# Tuning a nanobody against a PEP-utilizing enzyme

The target is a PEP-utilizing enzyme from Bacillota, or possibly a single domain of one. The site is mostly helical, with a short stretch of loop, and mixes hydrophobic side chains with acidic ones.

Target sequence: MPLTGQGRRNGRILTRPEDGDQLQPGEILVTSTTNIGWTPLFPKAAAIVTDVGAPLSHAAIVARELGIPVVVGCGDATAKLVTGDRIVVDGGQGTVRILEKIRESEDQTES

Starting nanobody: DVQLVESGGGLVQPGGSLRLSCAASESIAGLPLMAWYRQGPGEQRELVAVILRSGTPLYADSVKGRFTISRDNAKNMVYLLMSNLRPEDTAVYYCNRDYYGPWGQGTQVTVSS

Co-folded model of the target and the binder:
């Protein structure tokens, strides 16, 4: 399912939906999974990015209903991003780009 | 703060049915979603069903096809119709709009032969 729009905000990497009180309104939620347990967090998010998921996943369905950008199945977003990275999500093209690593990211090793 | 009161639980045999109710103290019509959660003995609370403001329902794989979530905005009620219950459905069931509370007391469902 193609998803449209862009999120341009700080990323918030969470590993458990129970930690969702850490997600600030307007941040981009980055998770490894697409199970239904994450969906109550979506209304606060500017966009959703997941490592795992199919186009008809719960994340894609809920994001569409809420009108927010989503990219599922990125593979390694949670490994490459840290909370505070500034990222752009293009739900229509299915891309996530890092605009700026938070300074204190110890490690921009891939270059 | 929204107060949430769950009811409708009980002891039921495998294969049986129950209908849970969730009464909210404030309007739920404007909320983006409402959900049912459950917590079994010694387990973490898990989400089992979501209903979006549009009326679209979503279910965890473990209950899909057996549970039906619905809501009545005029009465500020959310429901969970549980069919073909199994022992692993034994848990305290809670409704909420998110994971962090405040939580109601929940309603116990026990499925036992």
């Amino acid at each position: 399912m193609p998803l449209t729009g862009q999120g341009r905000r700080n990323g918030r990497i969470l590993t458990r939906p129970e930690d969702g009180d850490q997600l600030q309104p307007g941040e981009i939620l980055v998770t490894s999974t697409t199970n239904i347990g994450w969906t109550p967090l979506f209304p606060k998010a500017a966009a959703i990015v997941t490592d795992v998921g199919a186009p008809l996943s719960h994340a894609a369905i809920v994001a569409r209903e809420l009108g927010i950008p989503v990219v599922v199945g990125c593979g390694d977003a949670t490994a490459k991003l840290v909370t505070g990275d500034r990222i752009v999500v293009d739900g229509g093209q299915g891309t996530v780009r890092i605009l700026e690593k938070i300074r204190e990211s110890e490690d921009q090793t891939e270059s | 703060d929204v107060q949430l009161v769950e009811s409708g639980g009980g002891l039921v045999q495998p294969g049986g049915s129950l209908r849970l109710s969730c009464a909210a103290s404030e309007s739920i019509a404007g909320l983006p979603l409402m959900a049912w959660y459950r917590q079994g003995p010694g387990e973490q609370r898990e989400l089992v069903a979501v209903i979006l403001r549009s009326g679209t329902p979503l279910y965890a794989d473990s209950v899909k096809g057996r549970f039906t979530i619905s809501r009545d905005n005029a009465k500020n009620m959310v429901y969970l119709l549980m069919s073909n219950l199994r022992p692993e459905d034994t848990a305290v069931y809670y409704c909420n709009r998110d994971y962090y509370g405040p939580w109601g007391q929940g309603t116990q469902v026990t499925v036992s032969s």

Numbering runs sequentially along each chain, without an antibody scheme. All structures here are computed, as is every verdict on whether a change strengthens, weakens or preserves binding. Each variant is made from, and compared with, the best nanobody so far, called the template.

## L52V and S54D

In the binder's CDR2, L52 rests against target V62 and E65, while S54 hydrogen bonds to E65. With both mutated, predicted binding is far weaker, and no reliable pose emerges. Valine has less reach than leucine, and aspartate would put a negative charge beside a glutamate; either could be responsible.

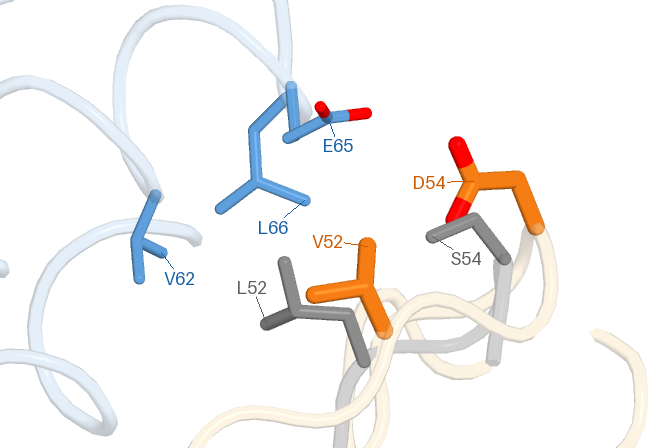
L52V and S54D near target V62, E65 and L66, with old side chains gray, new ones orange and target residues blue. Here and below, any dashes link polar atoms that lie close in one sampled model; the description keeps to bonds found in a majority of the models.

## L58N and D98E

Binder L58, in CDR2, contacts target I36 and H58, and D98 in CDR3 only grazes target P40. The pair is expected to hurt. The model cannot place this variant with confidence, though a polar asparagine seems a poor partner for I36.

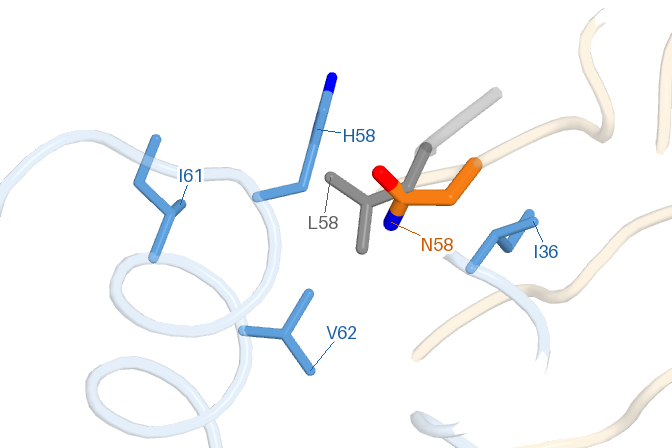
L58N with target I36, H58, I61 and V62.

## D98W and Y100H

Both mutations fall in CDR3, where D98 skims target P40. Binder Y100 hydrogen bonds to the backbone of target G20 and lies against G20, D21 and L41. Predicted binding is weaker. W98 reaches target P43 and K44, while H100 keeps only D21. The added bulk evidently brings no net gain, but the two effects cannot be separated.

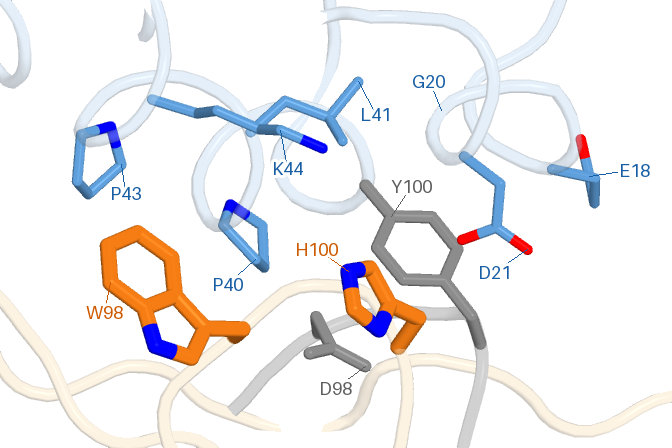
D98W and Y100H with target G20, D21, L41, P43 and K44.

## L52F and D98G

This variant enlarges binder L52, which touches target V62 and E65, and strips the side chain from the peripheral D98. Predicted binding is about the same, so the template stays. F52 adds target T39 and L66, and binder L33 and V50 also reach T39, but V50 lets go of I36. There appears to be room for a ring, though more contacts need not mean a better design.

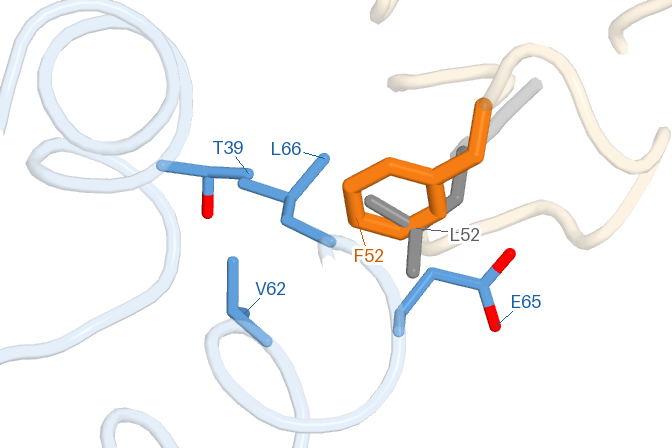
L52F with target T39, V62, E65 and L66.

## V50I and L52D

In CDR2, V50 meets target I36, and L52 covers target V62 and E65. Mutating them together is expected to hurt badly, and the pose becomes uncertain. Aspartate is the likelier culprit, since it brings charge to a hydrophobic contact beside acidic E65, although V50I is not tested alone.

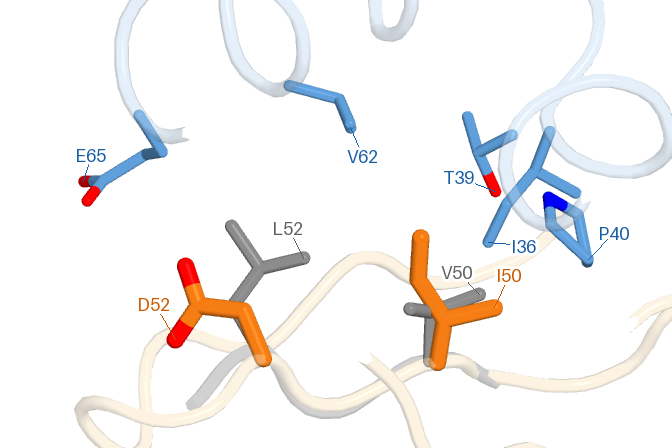
V50I and L52D, laid onto the template's pose, near target I36, V62 and E65.

## P32V, V50H and L52V

Binder P32, in CDR1, sits against target P43, while V50 and L52 contact target I36, V62 and E65 between them. The triple mutant has far weaker predicted binding and no dependable pose. L52V has now appeared in two steep declines, hinting that valine is too short, though losing proline's rigidity or putting histidine beside I36 could also matter.

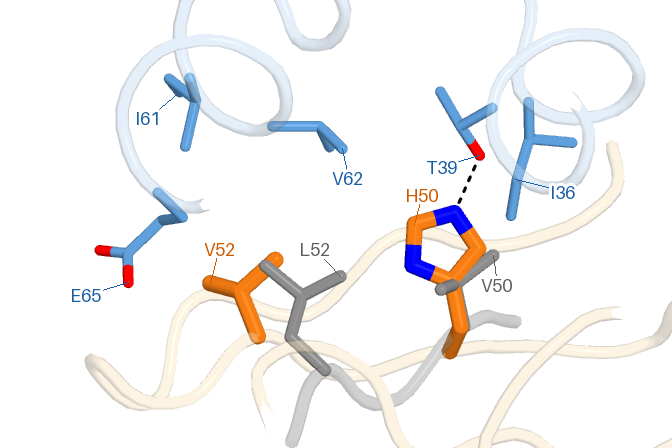
V50H and L52V with target I36, T39, V62 and E65.

## L33W and R97Y

L33 in CDR1 lies across target P40 and P43, and R97 in CDR3 just brushes P40. Replacing both with aromatics is expected to hurt severely. With no trustworthy pose, the cause is unclear: tryptophan may be too bulky, or the arginine may help shape CDR3.

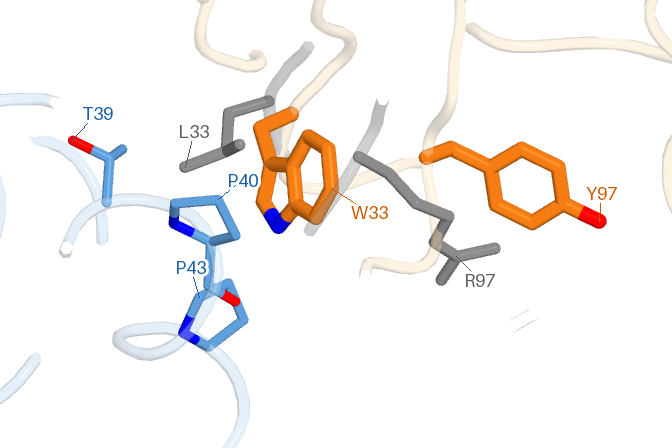
L33W and R97Y with target T39, P40 and P43.

## T56I, D98G and Y99F

Binder T56, in CDR2, hydrogen bonds to target E65. In CDR3, D98 hardly meets the target, and Y99 leans on target P17 and E18. Predicted binding comes out weaker. I56 still touches E65 but cannot offer a side-chain hydrogen bond, and F99 shifts to target G20, D21, P40 and L41. Either lost hydroxyl might explain the decline.

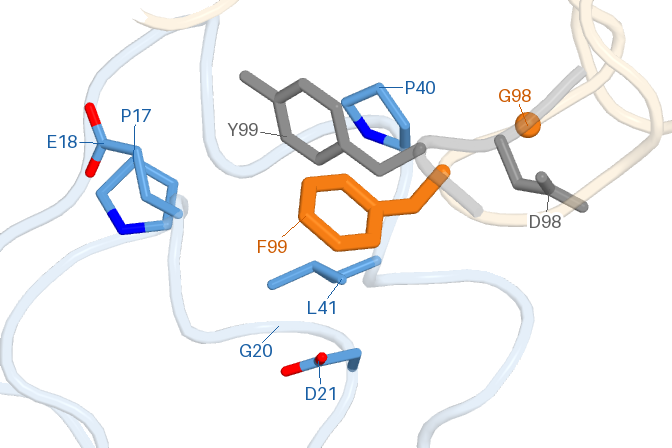
Y99F and D98G, with the old binder laid onto the new pose, near target P17, E18, D21, P40 and L41.

## Y100N

Here only binder Y100 changes, giving up the ring that contacts target G20, D21 and L41 and bonds to the G20 backbone. Predicted binding is essentially unchanged, and the template is retained. N100 makes only glancing contact with D21, so the tyrosine probably contributes less than its contacts suggest.

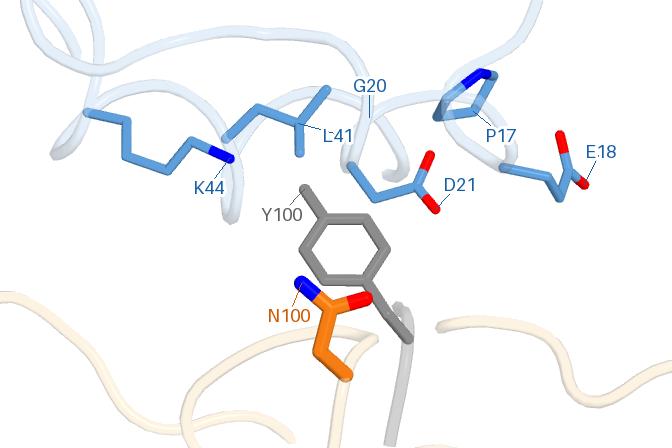
Y100N with target G20, D21 and L41.

## L33Y, R53V and Y99K

Binder L33 touches target P40 and P43, R53 in CDR2 has no lasting target contact, and Y99 touches target P17 and E18. Together the mutations are expected to help, and all three enter the template.

Y33 keeps both prolines, and V53 grazes target L66. K99 hydrogen bonds to the P17 backbone and contacts P40. Elsewhere, binder V50 gains target T39, and Y100 stops resting against G20. Aromatic rings often stack well on proline, and lysine suits an acidic neighborhood, but no single mutation can take the credit.

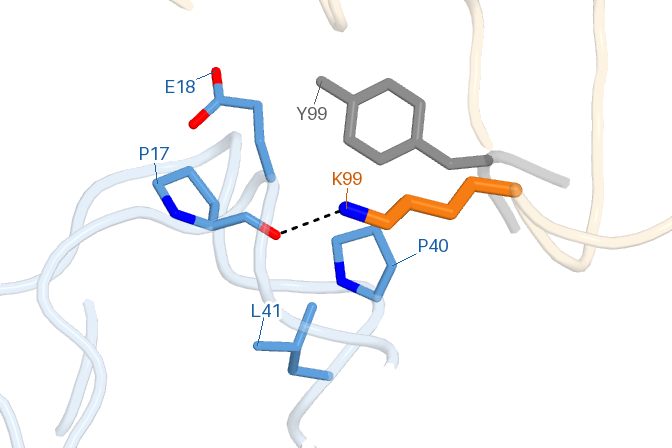
Y99K, with the old binder laid onto the new pose, near target P17, E18, P40 and L41.

## K99Y and Y100G

In this template, binder K99 contacts target P17 and P40, while Y100 touches target D21 and bonds to its backbone. Predicted binding is stronger with the double mutation, which becomes the template.

G100 has no steady contact, but the restored Y99 hydrogen bonds to the backbone of target P17, E18, G20 and D21 and nestles against G20, D21, P40 and L41. Removing the neighboring ring plausibly frees Y99 to occupy space that Y100 held at the start.

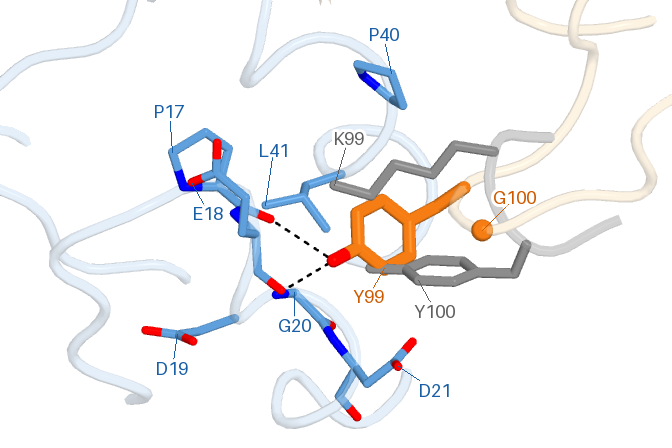
K99Y and Y100G with target P17, E18, G20, D21, P40 and L41.

## L58V

Binder L58, now touching target I36 alone, is shortened to valine. This small change is expected to hurt a great deal, and it leaves no convincing pose. Along with the earlier L58N variant, it suggests that the position needs leucine's reach and shape as well as its hydrophobicity.

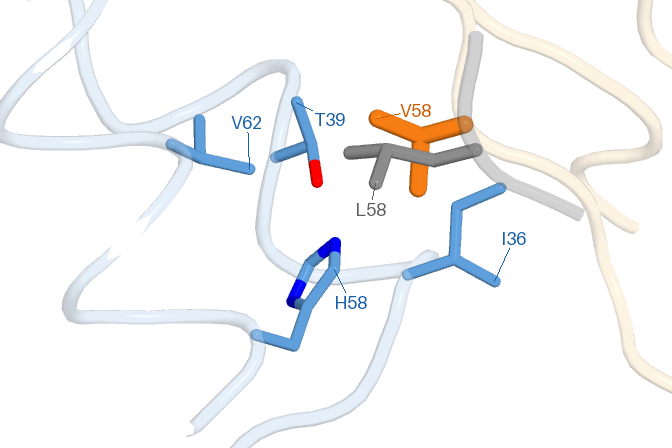
L58V with target I36, T39, H58 and V62.

## Y99N

The mutation replaces binder Y99, which bonds to the target backbone from P17 to D21 and also contacts P40 and L41. Predicted binding is much weaker. N99 retains only P40, probably because it is too short to fill the space or reach the backbone.

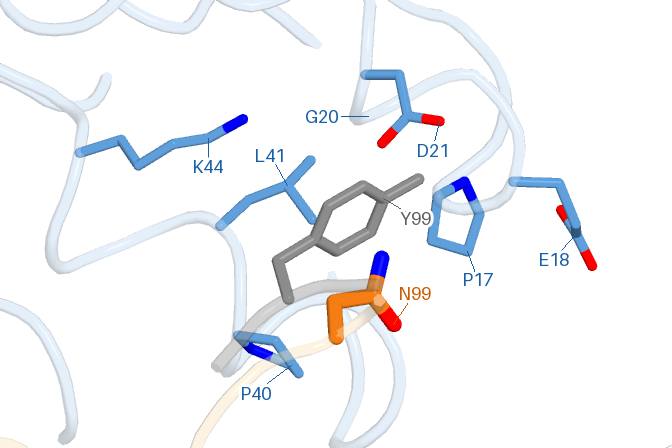
Y99N with target P17, E18, G20, D21, P40 and L41.

## S54L

Binder S54 hydrogen bonds to target E65, and leucine has no hydroxyl. The swap is expected to help, and it is carried forward. L54 lies against E65 and bonds to it through its own backbone, as binder G55 now does too, while binder P32 gains target L66. CDR2 seems to settle so that its backbone holds the carboxylate while leucine covers the glutamate's nonpolar stem.

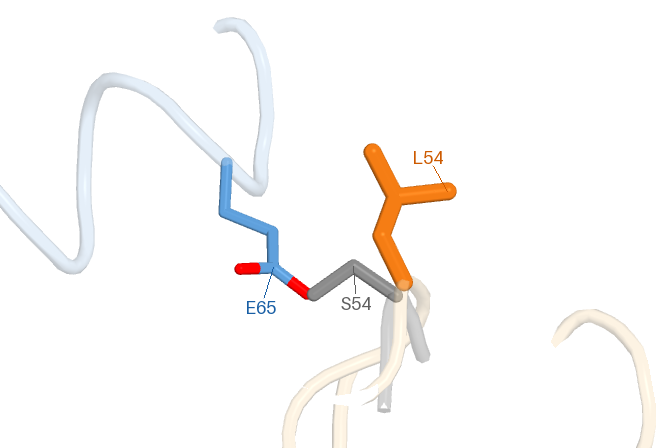
S54L beside target E65.

## Y33Q, L52M and Y99F

Binder Y33 covers target P40 and P43, L52 touches target V62 and E65, and Y99 bonds to the backbone of target P17, E18 and G20. Predicted binding becomes far weaker, with no well-defined pose. The variant gives up a ring at 33, a branched side chain at 52 and a hydroxyl at 99, and any of these losses could matter.

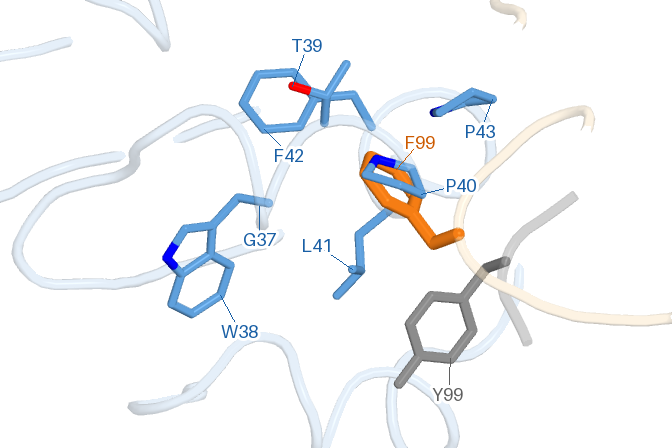
Y99F, with the variant laid onto the template's pose, near target G37, P40, L41 and P43.

## Y33L and L54S

These mutations restore two starting residues, replacing Y33 against target P40 and P43 and L54 against target E65. The reversal is expected to hurt sharply. L33 still touches both prolines and S54 bonds to E65, but binder G55 loses its E65 bond and V50 loses target T39. Binder Y99 trades its backbone bond to target P17 for one to G37. The drop is larger than the gain from S54L alone, suggesting that the ring at 33 matters too.

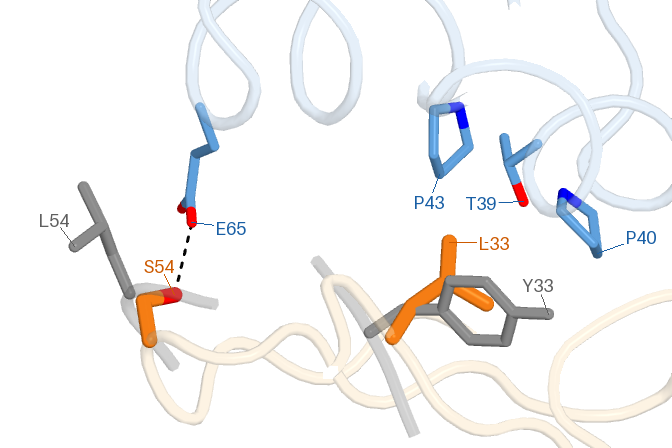
Y33L and L54S with target T39, P40, P43 and E65.

## Y33F

This mutation removes just the hydroxyl from binder Y33, which lies on target P40 and P43. Predicted binding holds about level, and the template keeps its tyrosine. F33 touches the same prolines, so the ring is probably the useful part.

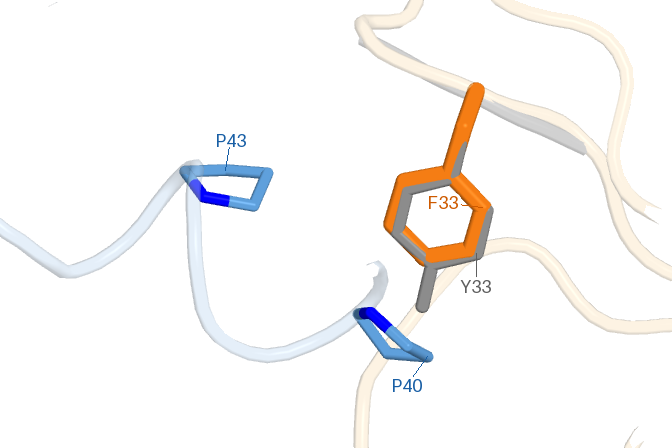
Y33F with target P40 and P43.

## The best design

The best design is the template that emerged from S54L. It differs from the start by L33Y, R53V, S54L and Y100G, with far stronger predicted binding and a confidently modelled interface.

Final nanobody: DVQLVESGGGLVQPGGSLRLSCAASESIAGLPYMAWYRQGPGEQRELVAVILVLGTPLYADSVKGRFTISRDNAKNMVYLLMSNLRPEDTAVYYCNRDYGGPWGQGTQVTVSS

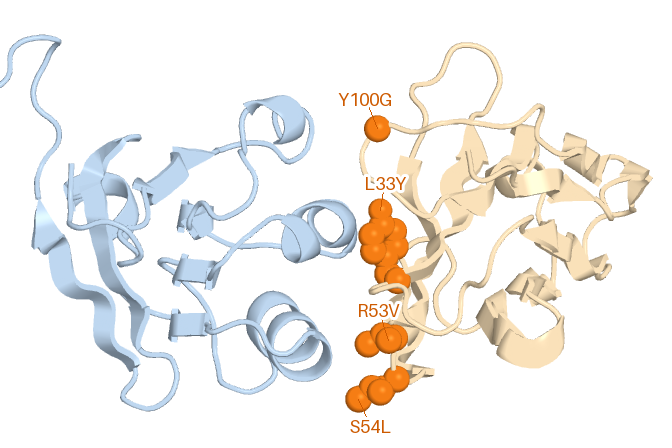
The final complex, with the target pale blue, the binder pale orange and side chains that differ from the start as orange spheres.

## What this target wants

The predictions favor tyrosine at binder position 99, bonding to the backbone of target P17, E18 and G20 while contacting P40 and L41. It fares best with glycine beside it at 100. Over target P40 and P43, they favor tyrosine or phenylalanine at 33, with P32 alongside.

Target I36 is met by hydrophobic binder residues: framework L47, which is never varied, V50 and especially L58. Against target V62, the predictions favor leucine at 52, with phenylalanine apparently tolerated. Around target E65, they favor leucine at 54 and hydrogen bonds from the backbone of 54 and 55 and from T56.

The clearest things to avoid are valine at 58 and asparagine at 99, each predicted to be very costly alone. Acidic residues near target E65, valine at 52 and tryptophan at 33 also look unfavorable, though that evidence comes only from combined mutations.